# Tuning a nanobody against a Salinivibrio UPF0033 protein

The surface covered by this nanobody is mostly helical. One stretch of the target displays proline, methionine and leucines alongside basic side chains, while another mixes a tyrosine with acidic and basic residues. The target is a UPF0033 domain-containing protein from Salinivibrio, possibly represented here by a single domain.

Target sequence: MECQTLDLRAHVCPMALLLAKRAAASLRAGEQLVILLGDQGAKNDIPTYFTREGFTIAWLDTPASRLHVTKQ

Starting nanobody (VHH): QVQLVESGGGLVQAGGSLRLSCAASGRSISSYTMAWFRQAPGKEREFVAAVDLIDFTDYADSVKGRFTISRDNAKNTVFLQMNSLKPEDTAVYYCAAGSHFVSYDRASDYAYWGQGTQVTVSS

Structure prediction before any mutation:
């Protein structure tokens, strides 16, 4: 499966998180999503949510703007 | 603060249908993730279905294809349409409300709860 990219740079929470949750709902185990984030609130909330949900996450860049999410 | 009152429970034969309603007051449900949970005697409360602020839905595997959650923001009410009912669906059904940050199936994430409505499915 190709890694999907979700661009949320124009969104703030709660919408940013809700859209991220919807996109991640279609992931099967081992599938990946790269999320582009602009809003600082979203950069705090989205990694927090996915970590709590058991996804593996990593920032792909510095300063942080591209979040790599893998469904376990 | 939001208050939730469930209704529509009852006794039904296996294979039958029921529609549960959850009337909310105090605040608009448009700002919440709304969910149904159920609890059978001697069992843990279990997730049934949720609908979030942008109408994305999630269902427990045991009810997929048989149950449908929906909401009517104008009536401030959430529904659970239950079809093809089985004796194992017998439980007290609870309506719950939580923020956009909840995990859909995690009961402890939901802040507001109704008192429940009994559903009994006879064989």
């Amino acid at each position: 499966m190709e890694c999907q990219t979700l661009d949320l740079r124009a969104h703030v929470c709660p919408m940013a998180l809700l859209l991220a949750k919807r996109a991640a709902a279609s992931l099967r185990a081992g599938e990946q999503l790269v999320i582009l984030l602009g809003d600082q609130g979203a950069k705090n909330d989205i990694p927090t949510y996915f970590t709590r949900e058991g996804f593996t996450i990593a920032w792909l860049d510095t300063p942080a703007s591209r979040l790599h999410v893998t469904k376990q | 603060q939001v208050q939730l009152v469930e209704s529509g429970g009852g006794l039904v034969q296996a294979g039958g249908s029921l529609r549960l309603s959850c009337a909310a007051s105090g605040r608009s449900i448009s700002s919440y993730t709304m969910a149904w949970f159920r609890q059978a005697p001697g069992k843990e409360r279990e997730f049934v279905a949720a609908v979030d602020l942008i109408d994305f839905t999630d269902y427990a595997d045991s009810v997929k294809g048989r149950f449908t959650i929906s909401r009517d923001n104008a009536k401030n009410t959430v529904f659970l349409q239950m079809n093809s009912l089985k004796p194992e669906d017998t439980a007290v059904y609870y309506c719950a409300a939580g923020s956009h940050f909840v995990s859909y199936d995690r009961a402890s994430d939901y802040a507001y709860w109704g008192q429940g409505t009994q559903v009994t499915v006879s064989s």

Every structure below, and every gain, loss or neutral effect, is a computational estimate rather than a measurement. Residues are numbered sequentially along each chain, not by an antibody scheme.

At the start, the binder's CDR2 lay against target M15, L18, R22 and A25, and its CDR3 reached from target P14 and K21 across to R52 and E53. Each variant was compared with the parent sequence, meaning the best design up to that point. Substitutions always refer to the binder.

## 1. F101G

F101G was strongly disfavored by the calculation. This CDR3 phenylalanine had rested against target L17, D45, T48, Y49 and R52, with a backbone hydrogen bond to R52. With glycine, no reliable binding mode emerged. Glycine removes the side chain and also loosens the backbone, so lost contacts alone need not explain the result.

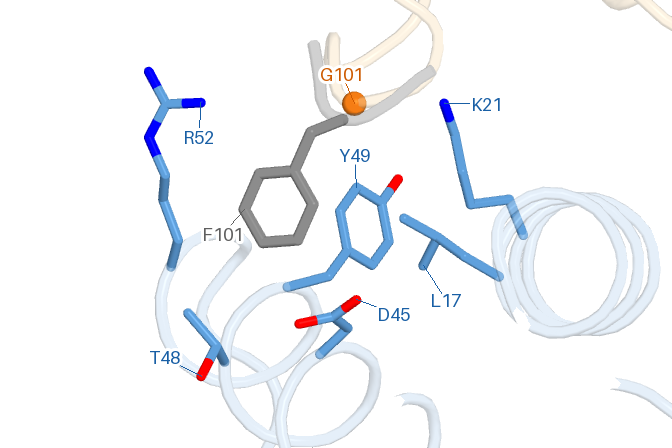
F101G beside target L17, K21, D45, T48, Y49 and R52, with the old side chain gray, the new one orange and target residues blue. Here and below, any dashes link polar atoms that lie close in one sampled model; some don't hold up in repeat predictions, and the text doesn't count them.

## 2. L53E

L53E, in CDR2, gave a predicted gain. Glutamate lay against target L18 just as leucine had. Binder I54 picked up target L19, while binder F101 lost touch with target T48, Y49 and R52. No new salt bridge appeared, and the contacts do not readily explain the improvement. L53E entered the parent sequence.

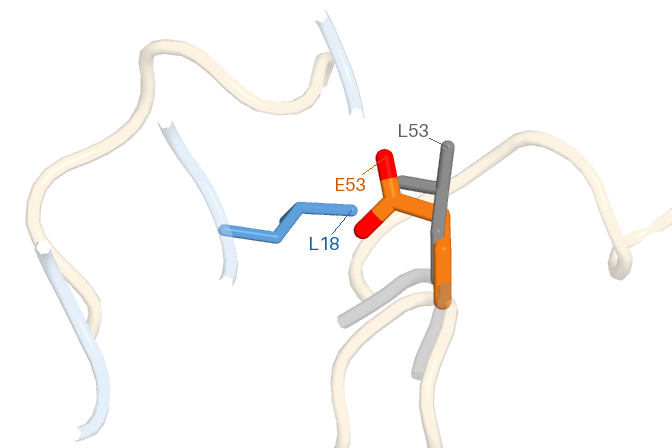
L53E next to target L18.

## 3. F56K

A large predicted loss followed F56K. The CDR2 ring had covered target R22 and A25, and the lysine variant could not be placed with confidence. An aromatic face can lie comfortably along an arginine, whereas lysine probably brought an unwelcome positive charge close to it.

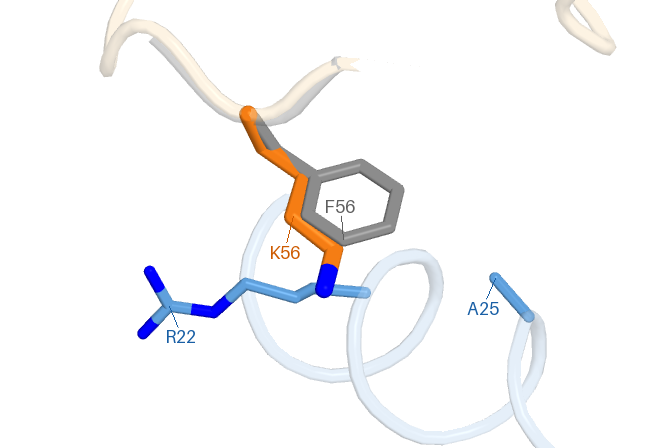
F56K near target R22 and A25, with the variant laid onto the earlier design's pose.

## 4. E53V+Y104Q

E53V+Y104Q was expected to reduce affinity sharply. Binder E53 had touched target L18, and Y104 in CDR3 had leaned on target K21. The variant had no dependable pose. It gave up both a negative charge and a ring suited to lysine's hydrocarbon stem, and either change could have been responsible.

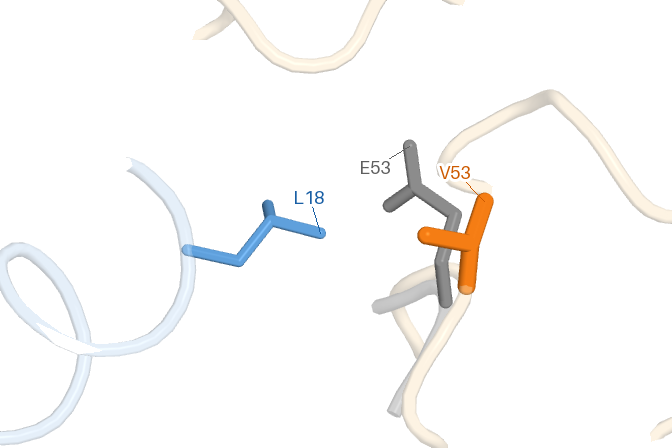
E53V next to target L18.

## 5. D52F

D52F was computed to be highly unfavorable. The small CDR2 aspartate had sat against target L18, and its replacement left the complex without a convincing arrangement. Although a leucine neighbor might seem to invite a hydrophobic ring, there may have been too little room for one.

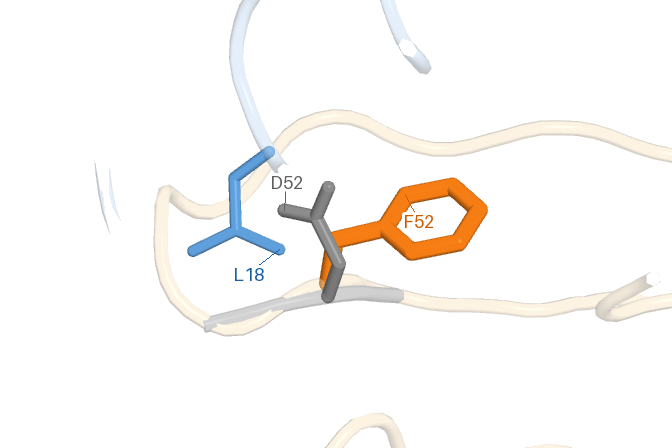
D52F near target L18, with the variant superposed on the earlier design's pose.

## 6. H100Y+S103I

H100Y+S103I, both in CDR3, produced a large predicted gain. Tyrosine kept histidine's contacts with target P14, L17 and L18 and its backbone hydrogen bond to K21. It also reached target C13 and formed a hydrogen bond with D45, plausibly thanks to its longer, hydroxyl-tipped ring.

At position 103, serine's hydrogen bond to target E53 gave way to isoleucine nestling against target Y49, R52 and E53. Binder F101 regained target T48, Y49 and R52, while binder I54 left target L19. Binder R106 lost its salt bridge to target E53, but binder D109 was no longer close to that like charge. Broader nonpolar coverage likely helped, though this variant cannot divide the credit. Both substitutions were carried forward.

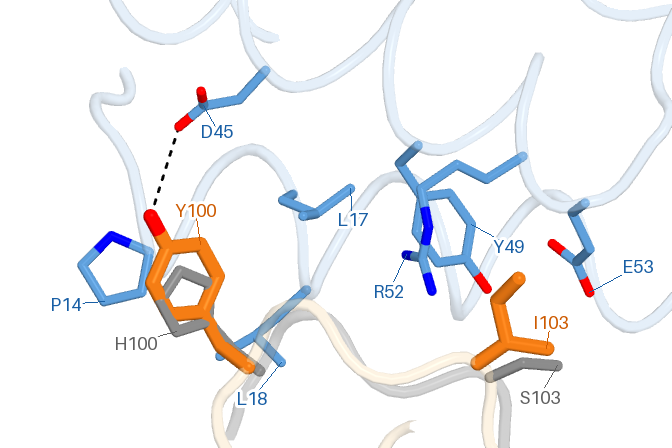
H100Y+S103I among target P14, L17, L18, D45, Y49, R52 and E53.

## 7. E53W

The calculation disfavored E53W. Tryptophan preserved the contact with target L18 and added P14, so touching more of the target was not enough. Since glutamate had also outperformed leucine, this CDR2 position may prefer a polar or acidic side chain to a hydrophobic one.

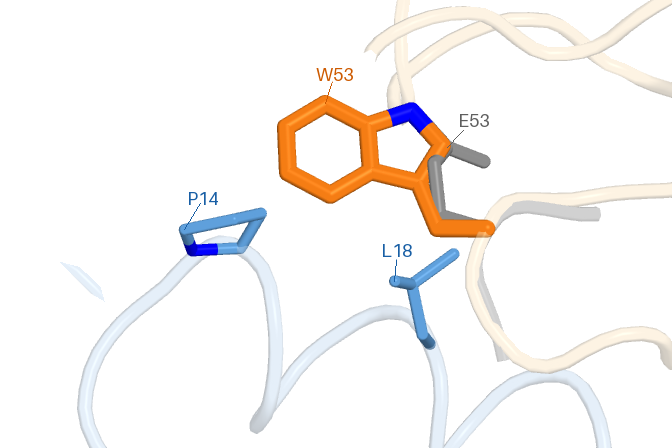
E53W beside target P14 and L18.

## 8. I103V+D109Q

With I103V+D109Q, predicted affinity fell steeply. The shorter valine still met target Y49 and E53 but no longer reached R52. In the same loop, glutamine traded aspartate's salt bridge with target R52 for hydrogen bonds to target R52 and E53. Binder R106 also moved away from R52's like charge. Both substitutions altered the hold on this arginine, a plausible reason for the loss, although their effects were not separated.

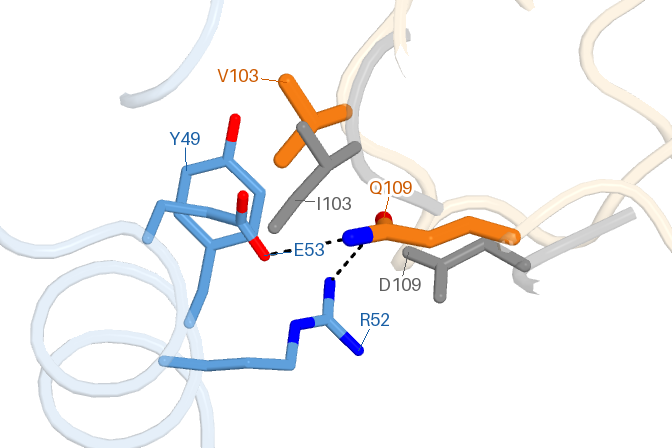
I103V+D109Q with target Y49, R52 and E53.

## 9. Y100R

Y100R was strongly disfavored by the calculation. Tyrosine's contacts with target C13, P14, L17 and L18 disappeared, as did its hydrogen bonds to K21 and D45. The binder shifted, arginine formed a salt bridge with target E53, and binder F101 lost target T48, Y49 and R52. The new ion pair apparently could not replace a ring seated on a largely nonpolar patch.

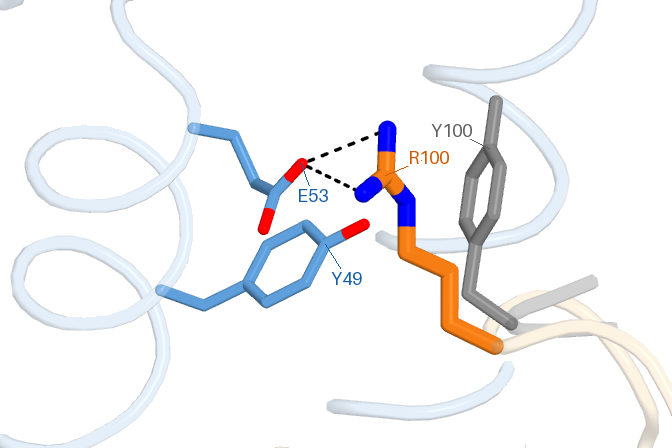
Y100R near target Y49 and E53, with the old binder laid onto the new pose.

## 10. D52Y+I103L

D52Y+I103L brought a large predicted loss. Binder D52 had adjoined target L18, and I103 had lain on target Y49, R52 and E53, but the variant yielded no trustworthy pose. The result echoed D52F, so a ring at position 52 might account for it. It says little about leucine at 103 by itself.

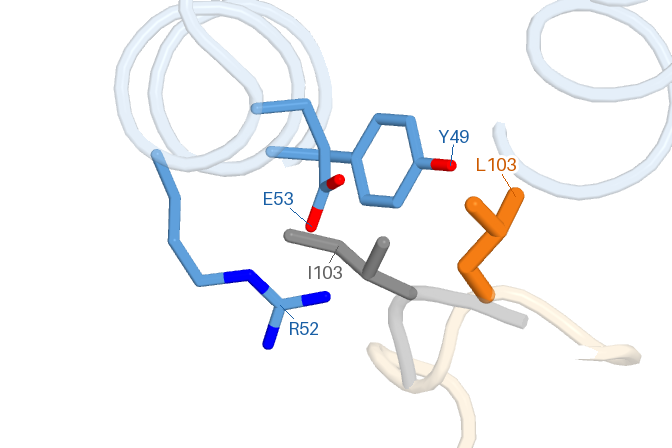
I103L beside target Y49, R52 and E53.

## 11. F56I

F56I was expected to reduce affinity. Isoleucine stayed against target R22 but lost A25, and binder Y104 lost its contact with target K21. Hydrophobic character alone seemed insufficient here: the broad, flat ring probably spanned this part of the helix better than a branched chain could.

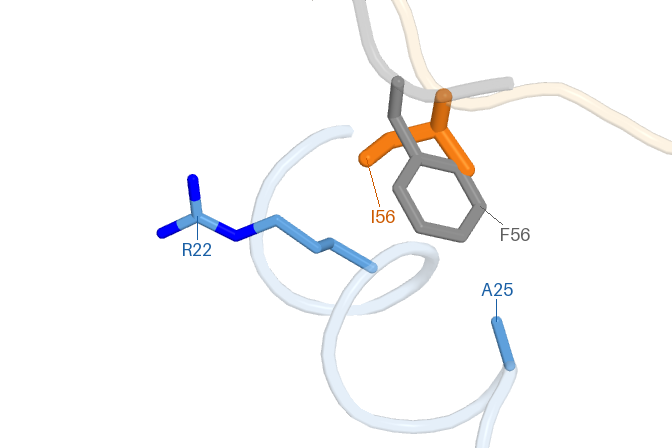
F56I next to target R22 and A25.

## 12. R106K

R106K was computed to be roughly neutral. The CDR3 arginine had donated a hydrogen bond to the backbone of target R52 while sitting near its positive charge. Lysine made no persistent contact with the target, so the lost bond and the relieved repulsion may have canceled out. The parent sequence kept R106.

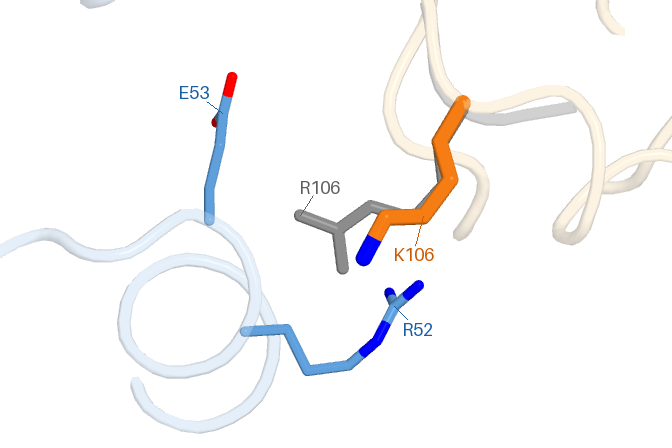
R106K near target R52 and E53.

## 13. F101S

F101S left predicted affinity essentially unchanged and was not adopted. Serine gave up all of the ring's side-chain contacts, retaining only the backbone hydrogen bond to target R52. The ring was therefore dispensable in this parent sequence. The earlier glycine result may have reflected backbone flexibility, although it came before the changes at positions 53, 100 and 103.

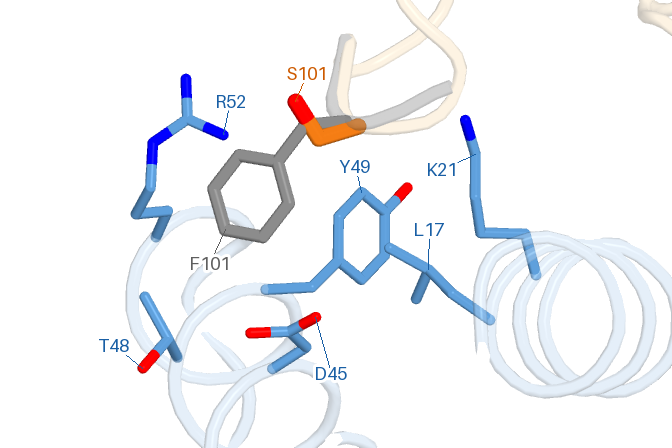
F101S among target L17, K21, D45, T48, Y49 and R52.

## 14. F101P

For F101P, the computed effect was severely unfavorable. No credible pose remained to replace phenylalanine's fit between target L17 and R52. Because serine had been tolerated, the backbone was the likelier cause: proline restricts loop geometry and lacks the amide hydrogen that other residues can donate.

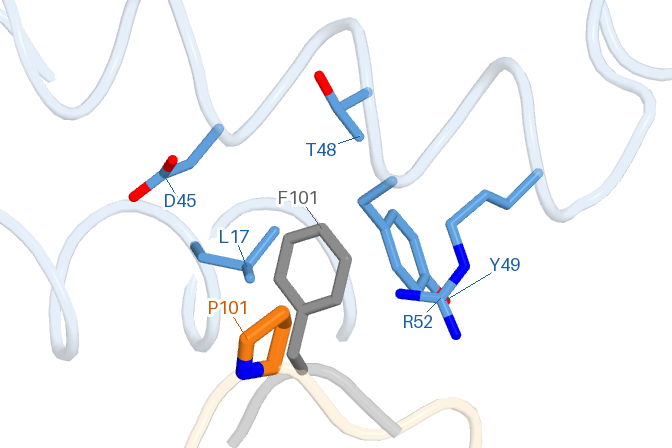
F101P with target L17, D45, T48, Y49 and R52.

## 15. I103N

A predicted loss accompanied I103N. Asparagine touched and hydrogen-bonded to target E53 but abandoned Y49 and R52, and binder F101 also lost target R52. Features seen with serine at 103 returned: binder I54 met target L19, binder R106 paired with target E53, and binder D109 approached that same acid. This single substitution suggested that isoleucine's nonpolar contacts were worth more than a hydrogen bond.

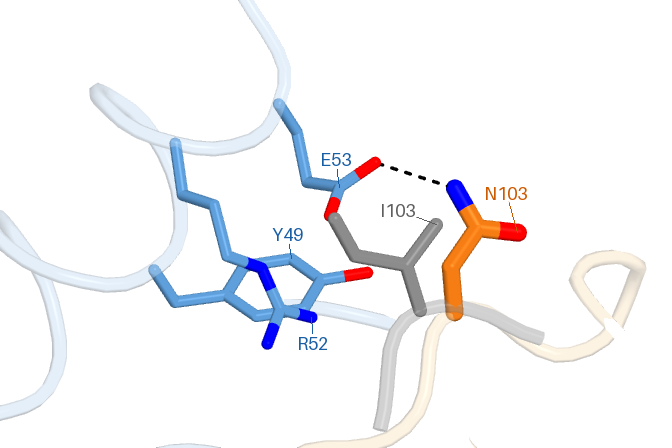
I103N beside target Y49, R52 and E53.

## 16. F56I+D109K

F56I+D109K was heavily disfavored by the calculation, and its binding mode could not be established. Binder F56 had covered target R22 and A25, while D109 had paired with target R52. F56I alone had been less costly, so reversing the charge at 109 probably added to the damage by turning attraction into repulsion.

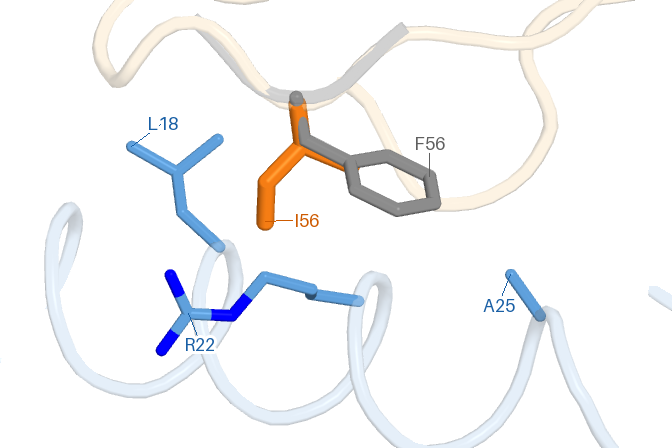
F56I near target L18, R22 and A25, with the variant overlaid on the earlier design's pose.

## 17. F101L

F101L was expected to enhance affinity. Leucine touched only target D45, giving up L17, T48, Y49 and R52, including the backbone hydrogen bond. The contacts do not explain this gain, though it agreed with the serine result that no ring was needed. F101L joined the parent sequence.

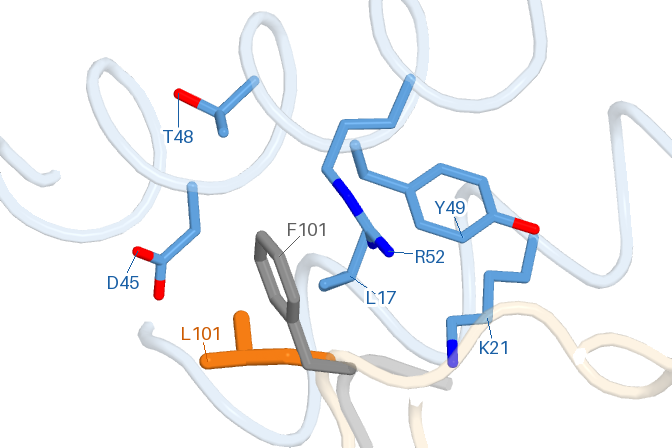
F101L among target L17, K21, D45, T48, Y49 and R52.

## What this target wants from a binder

The best design carried L53E+H100Y+F101L+S103I. It had a confidently modeled interface and was strongly favored over the starting nanobody by the calculation.

Final sequence: QVQLVESGGGLVQAGGSLRLSCAASGRSISSYTMAWFRQAPGKEREFVAAVDEIDFTDYADSVKGRFTISRDNAKNTVFLQMNSLKPEDTAVYYCAAGSYLVIYDRASDYAYWGQGTQVTVSS

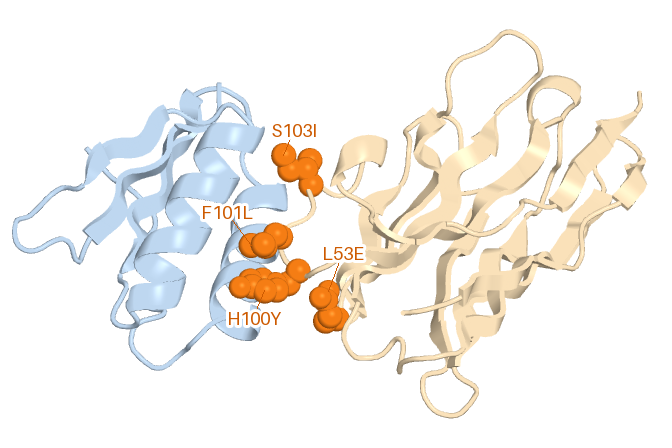
The whole final complex, with the target pale blue, the binder pale orange and side chains that differ from the start as orange spheres.

In CDR3, the predictions favor tyrosine at 100, covering target C13, P14, L17 and L18 and hydrogen-bonding to D45, with isoleucine at 103 against target Y49, R52 and E53. Leucine is preferred at 101, while lysine can stand in for arginine at 106. The backbones of binder Y100 and V102 hold target K21. Binder Y104 on target K21 and binder D109 opposite target R52 appear worth keeping, although neither was changed alone.

In CDR2, the predictions favor a small aspartate at 52 and glutamate at 53 beside target L18, and phenylalanine at 56 across target R22 and A25. Binder I54 rests on target M15 and L18 but was never varied.

The predictions argue against aromatic bulk at 52 or 53, lysine or isoleucine at 56, arginine at 100, glycine or proline at 101, asparagine at 103 and, probably, a positive charge at 109. Overall, they favor well-fitted side chains on the target's helices over simply adding contacts or charge pairs.